# A nanobody against bacterial RecX

Target, the regulatory protein RecX: MNDREYALRKARLMAEKGWGNFPIRLALMDLKIPEGLVDDALNRVSKEFGEEERITMLLEKRKGLEREKMIRFLTGRGFAFEKIFEILGGVDS

Starting binder, a 114-residue nanobody (VHH): QVQLVESGGGLVQAGGSLRLSCAASGSFVVYFGRGWYRQAPGKQRELVAAINPLDKIKYADSVKGRFTLSRDNAKNTVYLQMNSLKPEDTAVYYCNVGRKGNYWGQGTQVTVSS

This is the structural model for those sequences.
């Protein structure tokens, strides 16, 4: 399996488990995958299963957490506050 | 699915007060931000006050110091206390759950006479 195929497979698995793009990038960089292939894998995974869709999946899987604990859980998965609040709202853009 | 019930609108003299309520129901509503918007005839809907998921509150400049937004988490209800009302505050007031009006109430009329 070449680096391109391995990077994409790893990124897909992490996205399916609900990781944000930043932790996925770090994991691929720790595996010494070339920056161009890291970017390609993240771009493809983002089109397949974007961060908004991953956050929505996690809201369903972890429903019942208190609001503050849910926000901490999502930030712990590497999603930025801006992305989280795009979904949860409460302020006009 | 989210349902919203607005109440508290009506007719009031300038300088008076009203308190709007918006009760929400739904499985994820506790995680969403909440807000009040208003629309006067011939105008676009505008933000009045909103509270984000971390309880940070934003007010339109035209209502700062006069309106107060609060939340009752146990009832999934937000309140808009409107004091020192002016004829310019006359509008249909809509509550909202989620970003960019994903869920809206039916609207409640507030009319302020001089």
């Amino acid at each position: 399996m070449n680096d391109r195929e391995y990077a994409l497979r790893k990124a897909r698995l992490m996205a399916e488990k609900g990781w944000g793009n930043f932790p996925i990038r770090l994991a691929l960089m720790d595996l010494k995958i070339p920056e161009g292939l890291v970017d390609d894998a993240l771009n493809r995974v983002s089109k397949e299963f974007g961060e908004e869709e991953r956050i929505t999946m996690l809201l369903e899987k972890r429903k019942g957490l208190e609001r503050e604990k849910m926000i901490r859980f999502l930030t712990g998965r590497g999603f930025a506050f801006e992305k989280i609040f795009e979904i949860l709202g409460g302020v006009d853009s | 699915q989210v349902q919203l019930v607005e109440s508290g609108g009506g007719l009031v003299q300038a300088g008076g007060s009203l308190r709007l309520s918006c009760a929400a129901s739904g499985s994820f509503v506790v995680y969403f931000g909440r807000g009040w918007y208003r629309q006067a005839p011939g105008k676009q809907r505008e933000l009045v006050a909103a509270i984000n998921p971390l309880d940070k509150i934003k007010y339109a400049d035209s209502v700062k110091g006069r309106f107060t937004l609060s939340r009752d988490n146990a009832k999934n209800t937000v309140y808009l206390q409107m004091n020192s009302l002016k004829p310019e505050d006359t509008a249909v007031y809509y509550c909202n759950v989620g970003r960019k009006g994903n869920y809206w109430g039916q609207g409640t009329q507030v009319t302020v006479s001089s």

The site on RecX comprised a helix bearing Glu52, Leu59 and Glu60, a loop from Lys63 to Glu66, helical surfaces spanning Arg67 to Ile71 and Phe81 to Leu88, and the tail from Gly89 to Ser93. The nanobody approached mainly with its CDR1 and CDR2 loops. Numbering is sequential along each chain and follows no antibody scheme.

Nothing was assayed: all structures and effects on binding were computed. Each mutant was compared with its parent, the best design up to that point.

## 1. Y31F

Binder Tyr31, in CDR1, lay against target Leu65, Arg67 and Met70 and hydrogen-bonded to the backbone of Gly64 and Leu65. The predicted interaction suffered greatly, and the parent was kept. No reliable pose emerged. Phenylalanine lacks only the hydroxyl, suggesting that this group anchored the ring to the target's loop.

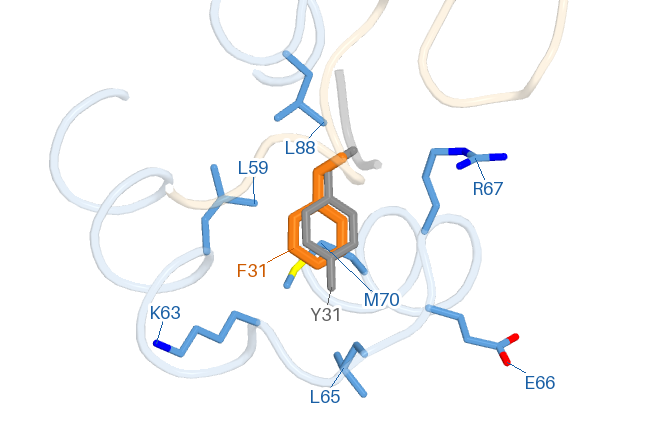
Y31F near target Leu65, Arg67 and Met70, with the old side chain gray, the new one orange and target residues blue. Throughout, dashed lines are the polar contacts of just the one model drawn; the text follows the consensus of the predictions, so the two can differ.

## 2. F28D

Binder Phe28, in CDR1, rested on target Leu59, Glu60 and Lys63. The modelled grip loosened, and the replacement was dropped. The mutant could not be placed with confidence. Aspartate probably offered too little nonpolar surface to Leu59 while bringing negative charge toward Glu60.

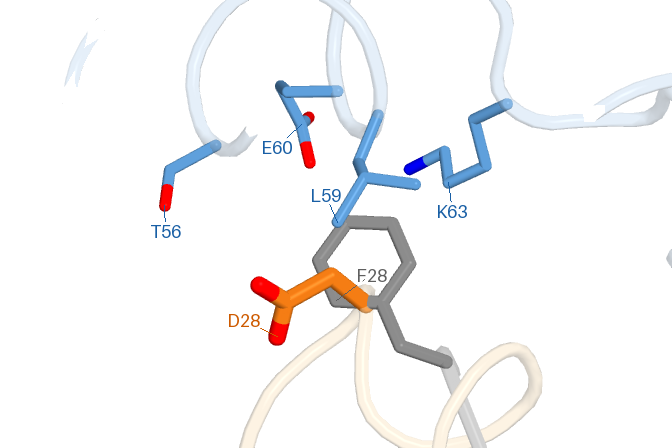
F28D beside target Leu59, Glu60 and Lys63.

## 3. F28I/G33R

Phe28 was replaced again, along with CDR1 Gly33, which shared a backbone hydrogen bond with target Leu88. The pair appeared to boost predicted binding greatly and became the parent. Ile28 still covered target Leu59 and Glu60. Arg33 retained the Leu88 bond, and also lay against Gly89 and bonded to its backbone. Compact packing at 28 or added contact with the tail may have helped, but their contributions were not separated.

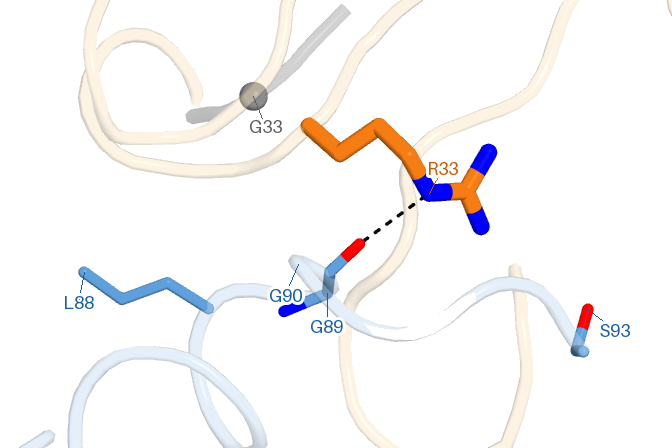
G33R beside target Leu88, Gly89 and Gly90.

## 4. S27A/L54M

Binder Ser27, in CDR1, grazed target Glu60 and Lys63, while Leu54, in CDR2, met Phe81 and Phe85. In computed binding, the parent held a large advantage and stayed. Ala27 only brushed Lys63, and Met54 reached Phe85 but not Phe81. Flexible methionine may have fitted the aromatic patch less well, though losing the serine hydroxyl could also have mattered.

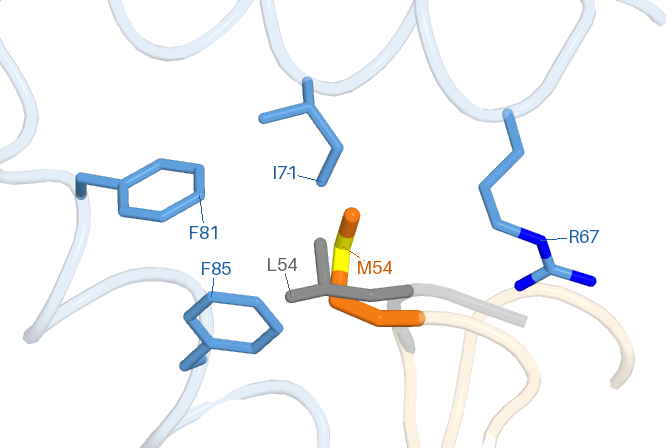
L54M near target Ile71, Phe81 and Phe85.

## 5. S27E/R33S

Binder Ser27 skimmed target Glu60 and Lys63, and Arg33 engaged Leu88 and Gly89. The predicted interaction was essentially unaffected, so the parent remained. Glu27 formed a salt bridge with target Lys63, while Ser33 preserved the arginine's contacts. Those contacts evidently did not require a long, charged side chain, although a gain at one position might have masked a loss at the other.

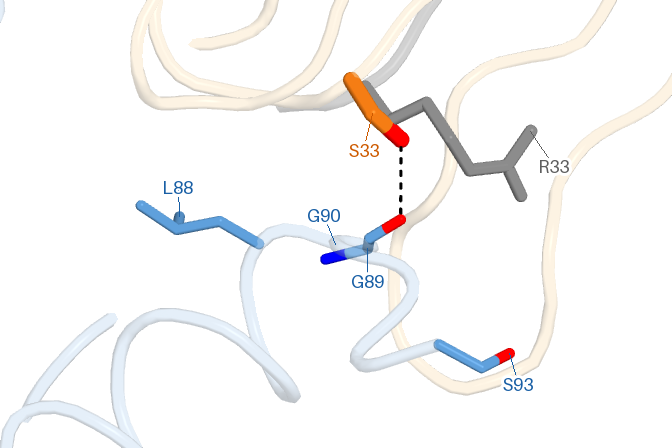
R33S beside target Leu88, Gly89 and Gly90.

## 6. N102G

Binder Asn102, in CDR3, had no lasting contact with RecX. The modelled grip loosened sharply, and glycine was not adopted. No dependable pose was found. Direct contacts did not explain this, but glycine may have made the loop too flexible.

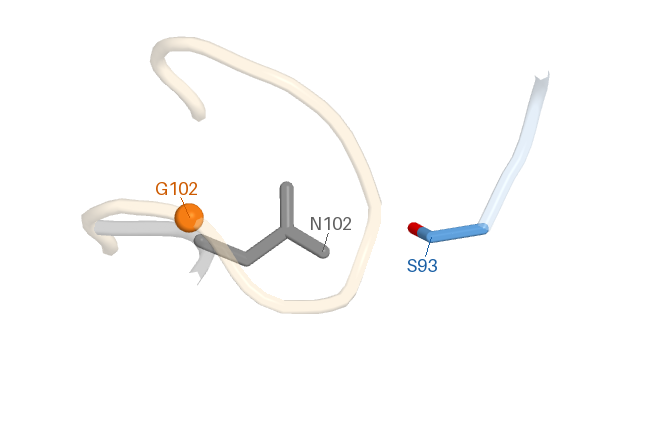
N102G overlaid on the parent's pose, with target Ser93.

## 7. R33A/P53I

Binder Arg33 held target Leu88 and Gly89, and CDR2 Pro53 sat against Phe85, Leu88 and Gly90. The pair appeared to compromise predicted binding severely and was discarded. Ala33 kept the Leu88 bond but lost the one to Gly89. Ile53 left Gly90 and reached Arg67 and Ile71, while neighbouring binder Leu54 came off Phe85. Despite its added contacts, isoleucine may have disturbed a loop that proline had shaped.

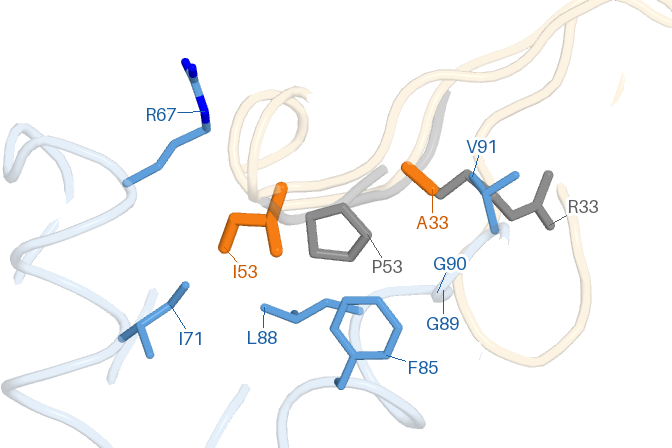
R33A/P53I near target Arg67, Ile71, Phe85, Leu88 and Gly89.

## 8. D55P/R99I

Binder Asp55, in CDR2, formed a salt bridge with target Arg67, while Arg99, in CDR3, just reached Thr56. The computed comparison strongly favored the parent, which was retained. The mutant had no convincing pose. Proline removed a countercharge for Arg67 and constrained the backbone, a plausible cause, though R99I may have contributed.

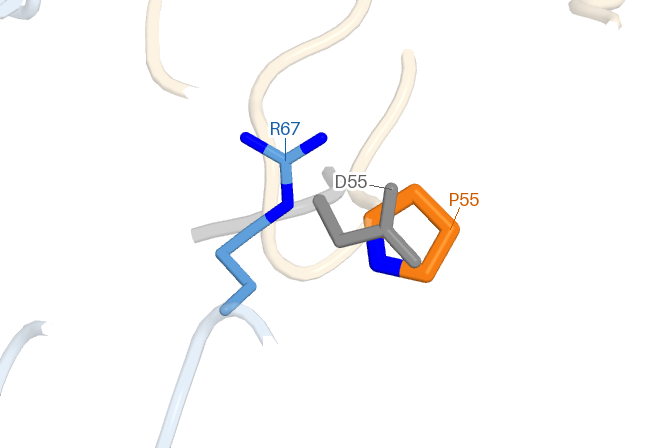
D55P overlaid on the parent's pose, with target Arg67.

## 9. V30Y/R34Y

In CDR1, the backbone of Val30 hydrogen-bonded to target Arg67, and Arg34 placed its own positive charge near that residue. The predicted interaction benefited, and this mutant became the parent. Tyr30 kept the bond and added packing against Arg67, whereas Tyr34 made no persistent contact. Binder Ser27 now bonded to target Glu60 and Lys63. Aromatic rings pair well with arginine, so the new packing, relief of repulsion, or both could explain the gain.

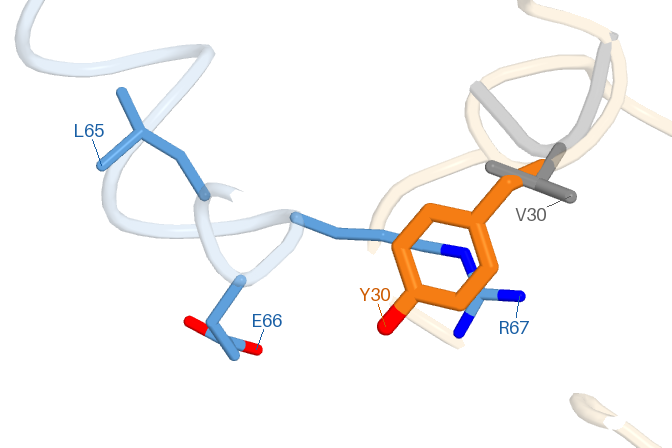
V30Y beside target Leu65, Glu66 and Arg67.

## 10. Y31R

Binder Tyr31 now nestled among target Leu59, Lys63, Leu65, Arg67 and Met70, still bonded to the loop backbone. The modelled grip loosened drastically, leaving the parent in place. No pose could be trusted. Arginine can donate hydrogen bonds, but its charge probably suited neither the hydrophobic pocket nor the flanking Lys63 and Arg67.

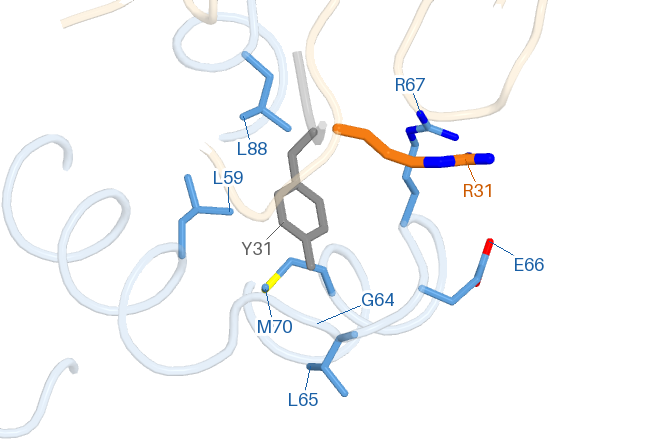
Y31R overlaid on the parent's pose, near target Leu59, Leu65, Arg67 and Met70.

## 11. I28A/G101R

Binder Ile28 covered target Leu59 and Glu60, and CDR3 Gly101 brushed Gly89. The replacements appeared to weaken predicted binding greatly and were set aside. Ala28 touched only Leu59, and Arg101 merely grazed Ser93. Alanine was probably too small for the helix surface, although CDR3 may also have needed its glycine.

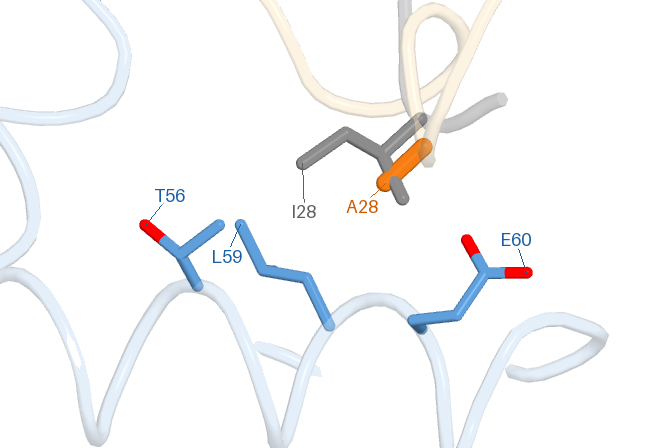
I28A beside target Thr56, Leu59 and Glu60.

## 12. Y30S/N52P

Binder Tyr30 lay along target Arg67, and CDR2 Asn52 contacted Phe85. In computed binding, the parent came out far ahead and was kept. Ser30 retained only the backbone bond to Arg67, Pro52 lost steady contact, and binder Arg33 gave up a salt bridge with target Asp92. Either the missing ring or the strain of consecutive prolines in CDR2 could have been responsible.

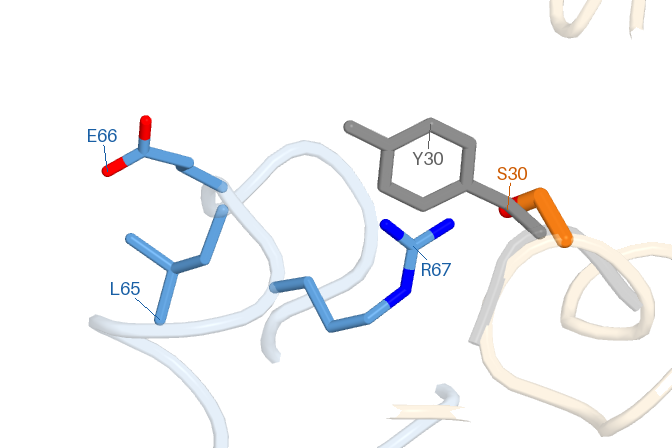
Y30S beside target Leu65, Glu66 and Arg67.

## 13. R33H/L54P

Binder Arg33 bonded to target Leu88, followed Gly89 and Gly90, and paired with Asp92, while Leu54 touched Glu68, Ile71 and Phe85. The predicted interaction suffered badly, and the parent stood. The pose was unresolved. Histidine is shorter than arginine and mostly neutral, making it a poorer partner for Asp92, and proline may have distorted CDR2 while removing hydrophobic surface.

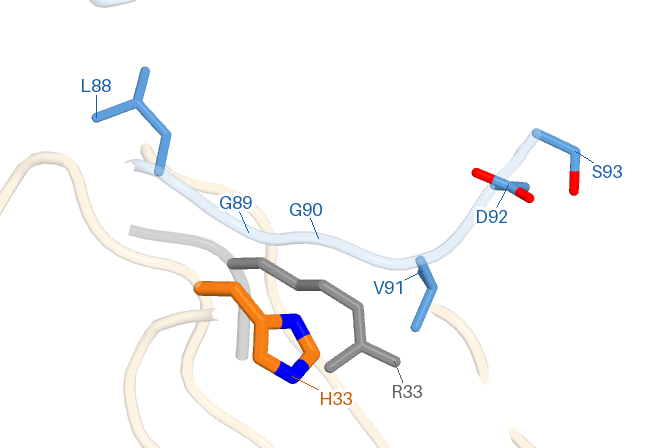
R33H beside the target segment from Leu88 to Ser93.

## 14. F32M/P53V

Binder Phe32, in CDR1, leaned on target Leu88, and Pro53 met both Phe85 and Leu88. The modelled grip slackened, so neither replacement was kept. Met32 scarcely reached Leu88. Val53 kept proline's contacts and added Arg67, but binder Arg33 lost target Asp92. The two rings may have supplied a shape and rigidity that other nonpolar side chains lacked.

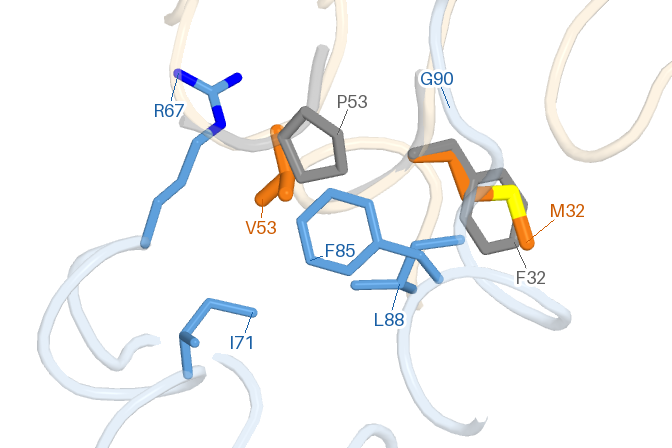
F32M/P53V near target Arg67, Phe85 and Leu88.

## 15. F32I/K58Y

Binder Phe32 contacted target Leu88, and CDR2 Lys58 formed a salt bridge with Asp92. The pair appeared to impair predicted binding severely and was rejected. Ile32 still met Leu88, whereas Tyr58 had no stable partner. The lost charge pair was the clearest change, though isoleucine may also have fitted less well.

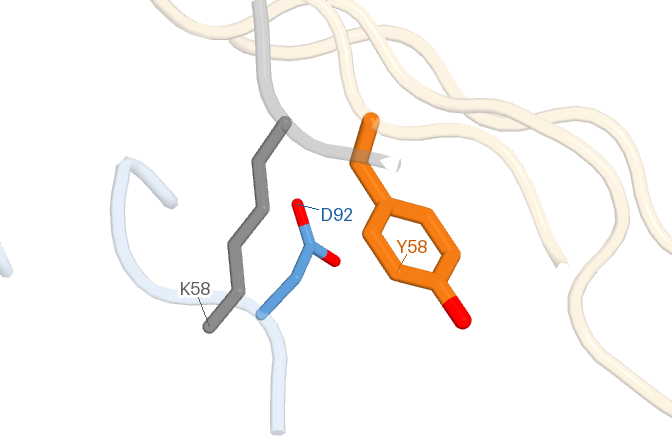
K58Y near target Asp92.

## 16. Y30V/K100Y

Binder Tyr30 rested on target Arg67. Lys100, in CDR3, paired with Glu52 and shared backbone hydrogen bonds with Glu86 and Ile87. The computed advantage lay heavily with the parent, which continued. Val30 kept only its backbone bond, and Tyr100 did no more than graze Glu52. Weakening two separate parts of the interface probably explained the decline.

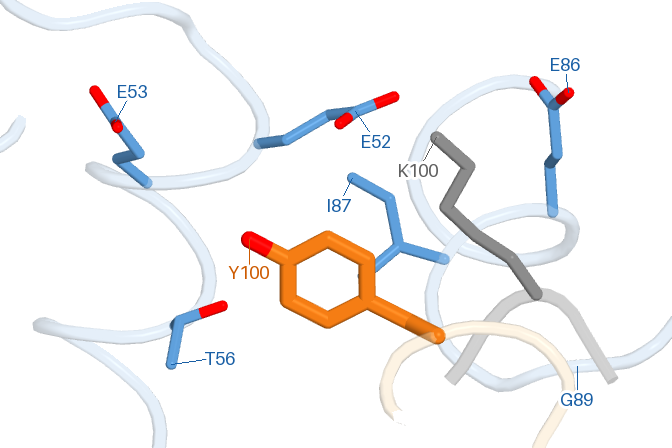
K100Y near target Glu52, Glu86 and Ile87.

## 17. Y31D/K100Y

Binder Tyr31 filled the pocket around target Leu65 and Met70, while Lys100 engaged Glu52, Glu86 and Ile87. The predicted interaction deteriorated greatly, and the parent was unchanged. The nanobody adopted a different pose: Asp31 made no steady contact, and Tyr100 took over the pocket, bonding to the backbone of target Arg62 and Leu65. This suggested that the pocket preferred tyrosine, but that filling it from another loop could not replace the original arrangement.

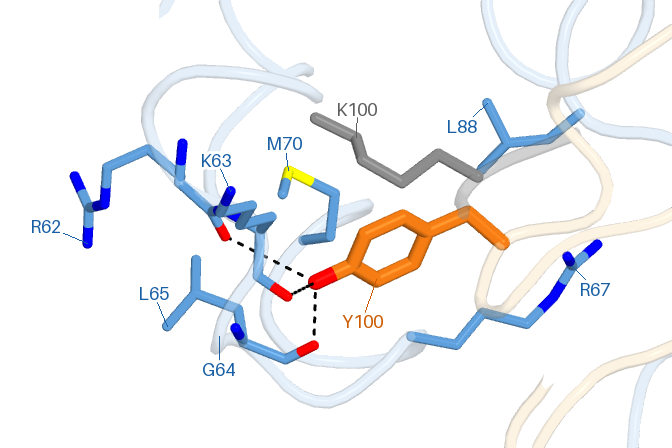
K100Y near target Arg62, Leu65, Arg67 and Met70, with the parent overlaid on the new pose.

## 18. Y31P/F32V

Binder Tyr31 occupied the same pocket, and Phe32 adjoined target Leu88. The modelled grip loosened markedly, and the pair was dropped. No credible pose was obtained. Both rings had given way to smaller side chains, and proline presumably could neither fill the pocket nor supply tyrosine's hydrogen bonds.

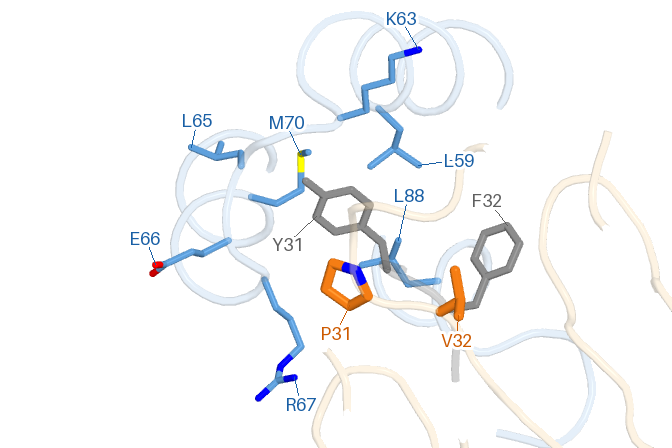
Y31P/F32V near target Leu59, Leu65, Met70 and Leu88.

## 19. N102R

Binder Asn102 still lacked a persistent partner on RecX. The replacement appeared to boost predicted binding and was carried forward. Arg102 made no steady contact either. However, binder Arg99 gained a salt bridge with target Glu86, Lys100 met Asp92, and Pro53 regained Gly90, while Arg33 lost its salt bridge with Asp92. The benefit was probably indirect, through loop shape or added positive charge facing an acidic region.

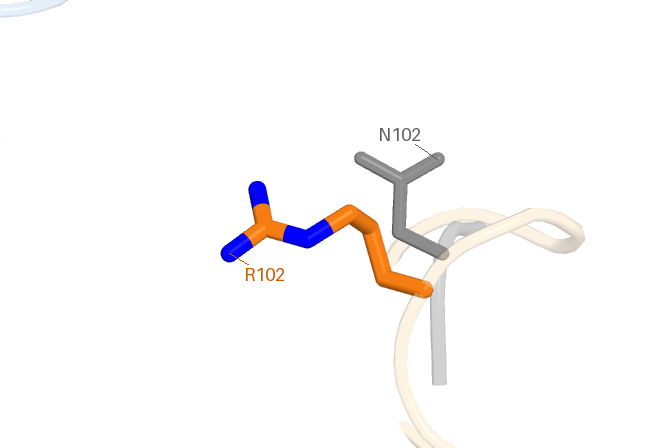
N102R, with no target residue close enough to be drawn.

## The resulting design

The best design carried F28I/V30Y/G33R/R34Y/N102R. It was predicted to bind far better than the starting nanobody, with a confidently modelled interface.

Its sequence: QVQLVESGGGLVQAGGSLRLSCAASGSIVYYFRYGWYRQAPGKQRELVAAINPLDKIKYADSVKGRFTLSRDNAKNTVYLQMNSLKPEDTAVYYCNVGRKGRYWGQGTQVTVSS

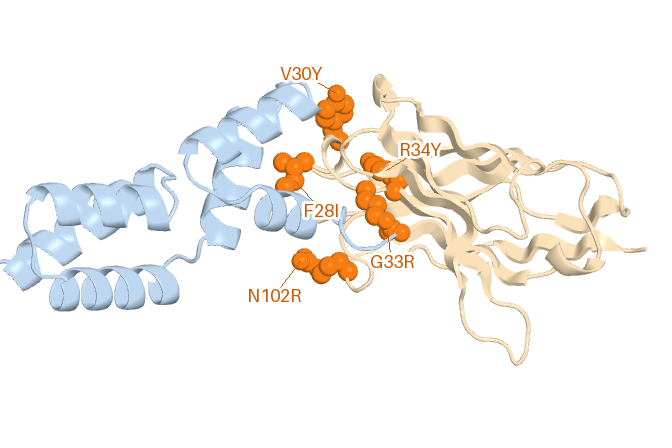
The final complex, with RecX pale blue, the nanobody pale orange and side chains that differ from the start as orange spheres.

## What RecX wanted from a binder

The predictions most clearly favored tyrosine at binder position 31, with its ring among target Leu59, Leu65, Arg67 and Met70 and its hydroxyl apparently bonded to the loop backbone. Even phenylalanine was a poor substitute.

Other preferences were less certain, since most came from paired replacements. The models favored a sizeable hydrophobic residue such as isoleucine at 28, against target Leu59, and binder Phe32, Pro53 and Leu54 over the target's patch of Ile71, Phe81, Phe85 and Leu88. Position 33 supplied a backbone bond to target Leu88, with arginine retained and serine apparently tolerated. Target Arg67 was best served by binder Tyr30 and Asp55, with neutral tyrosine at 34. Toward the acidic Glu52, Glu86 and Asp92 of RecX, the predictions favored a basic surface comprising binder Arg33, Lys58, Arg99 and Lys100, supported indirectly by Arg102.

The predictions argued against replacing Tyr31, putting aspartate or alanine at 28, introducing prolines into CDR2, exchanging Lys58 or Lys100 for tyrosine, and placing glycine at 102.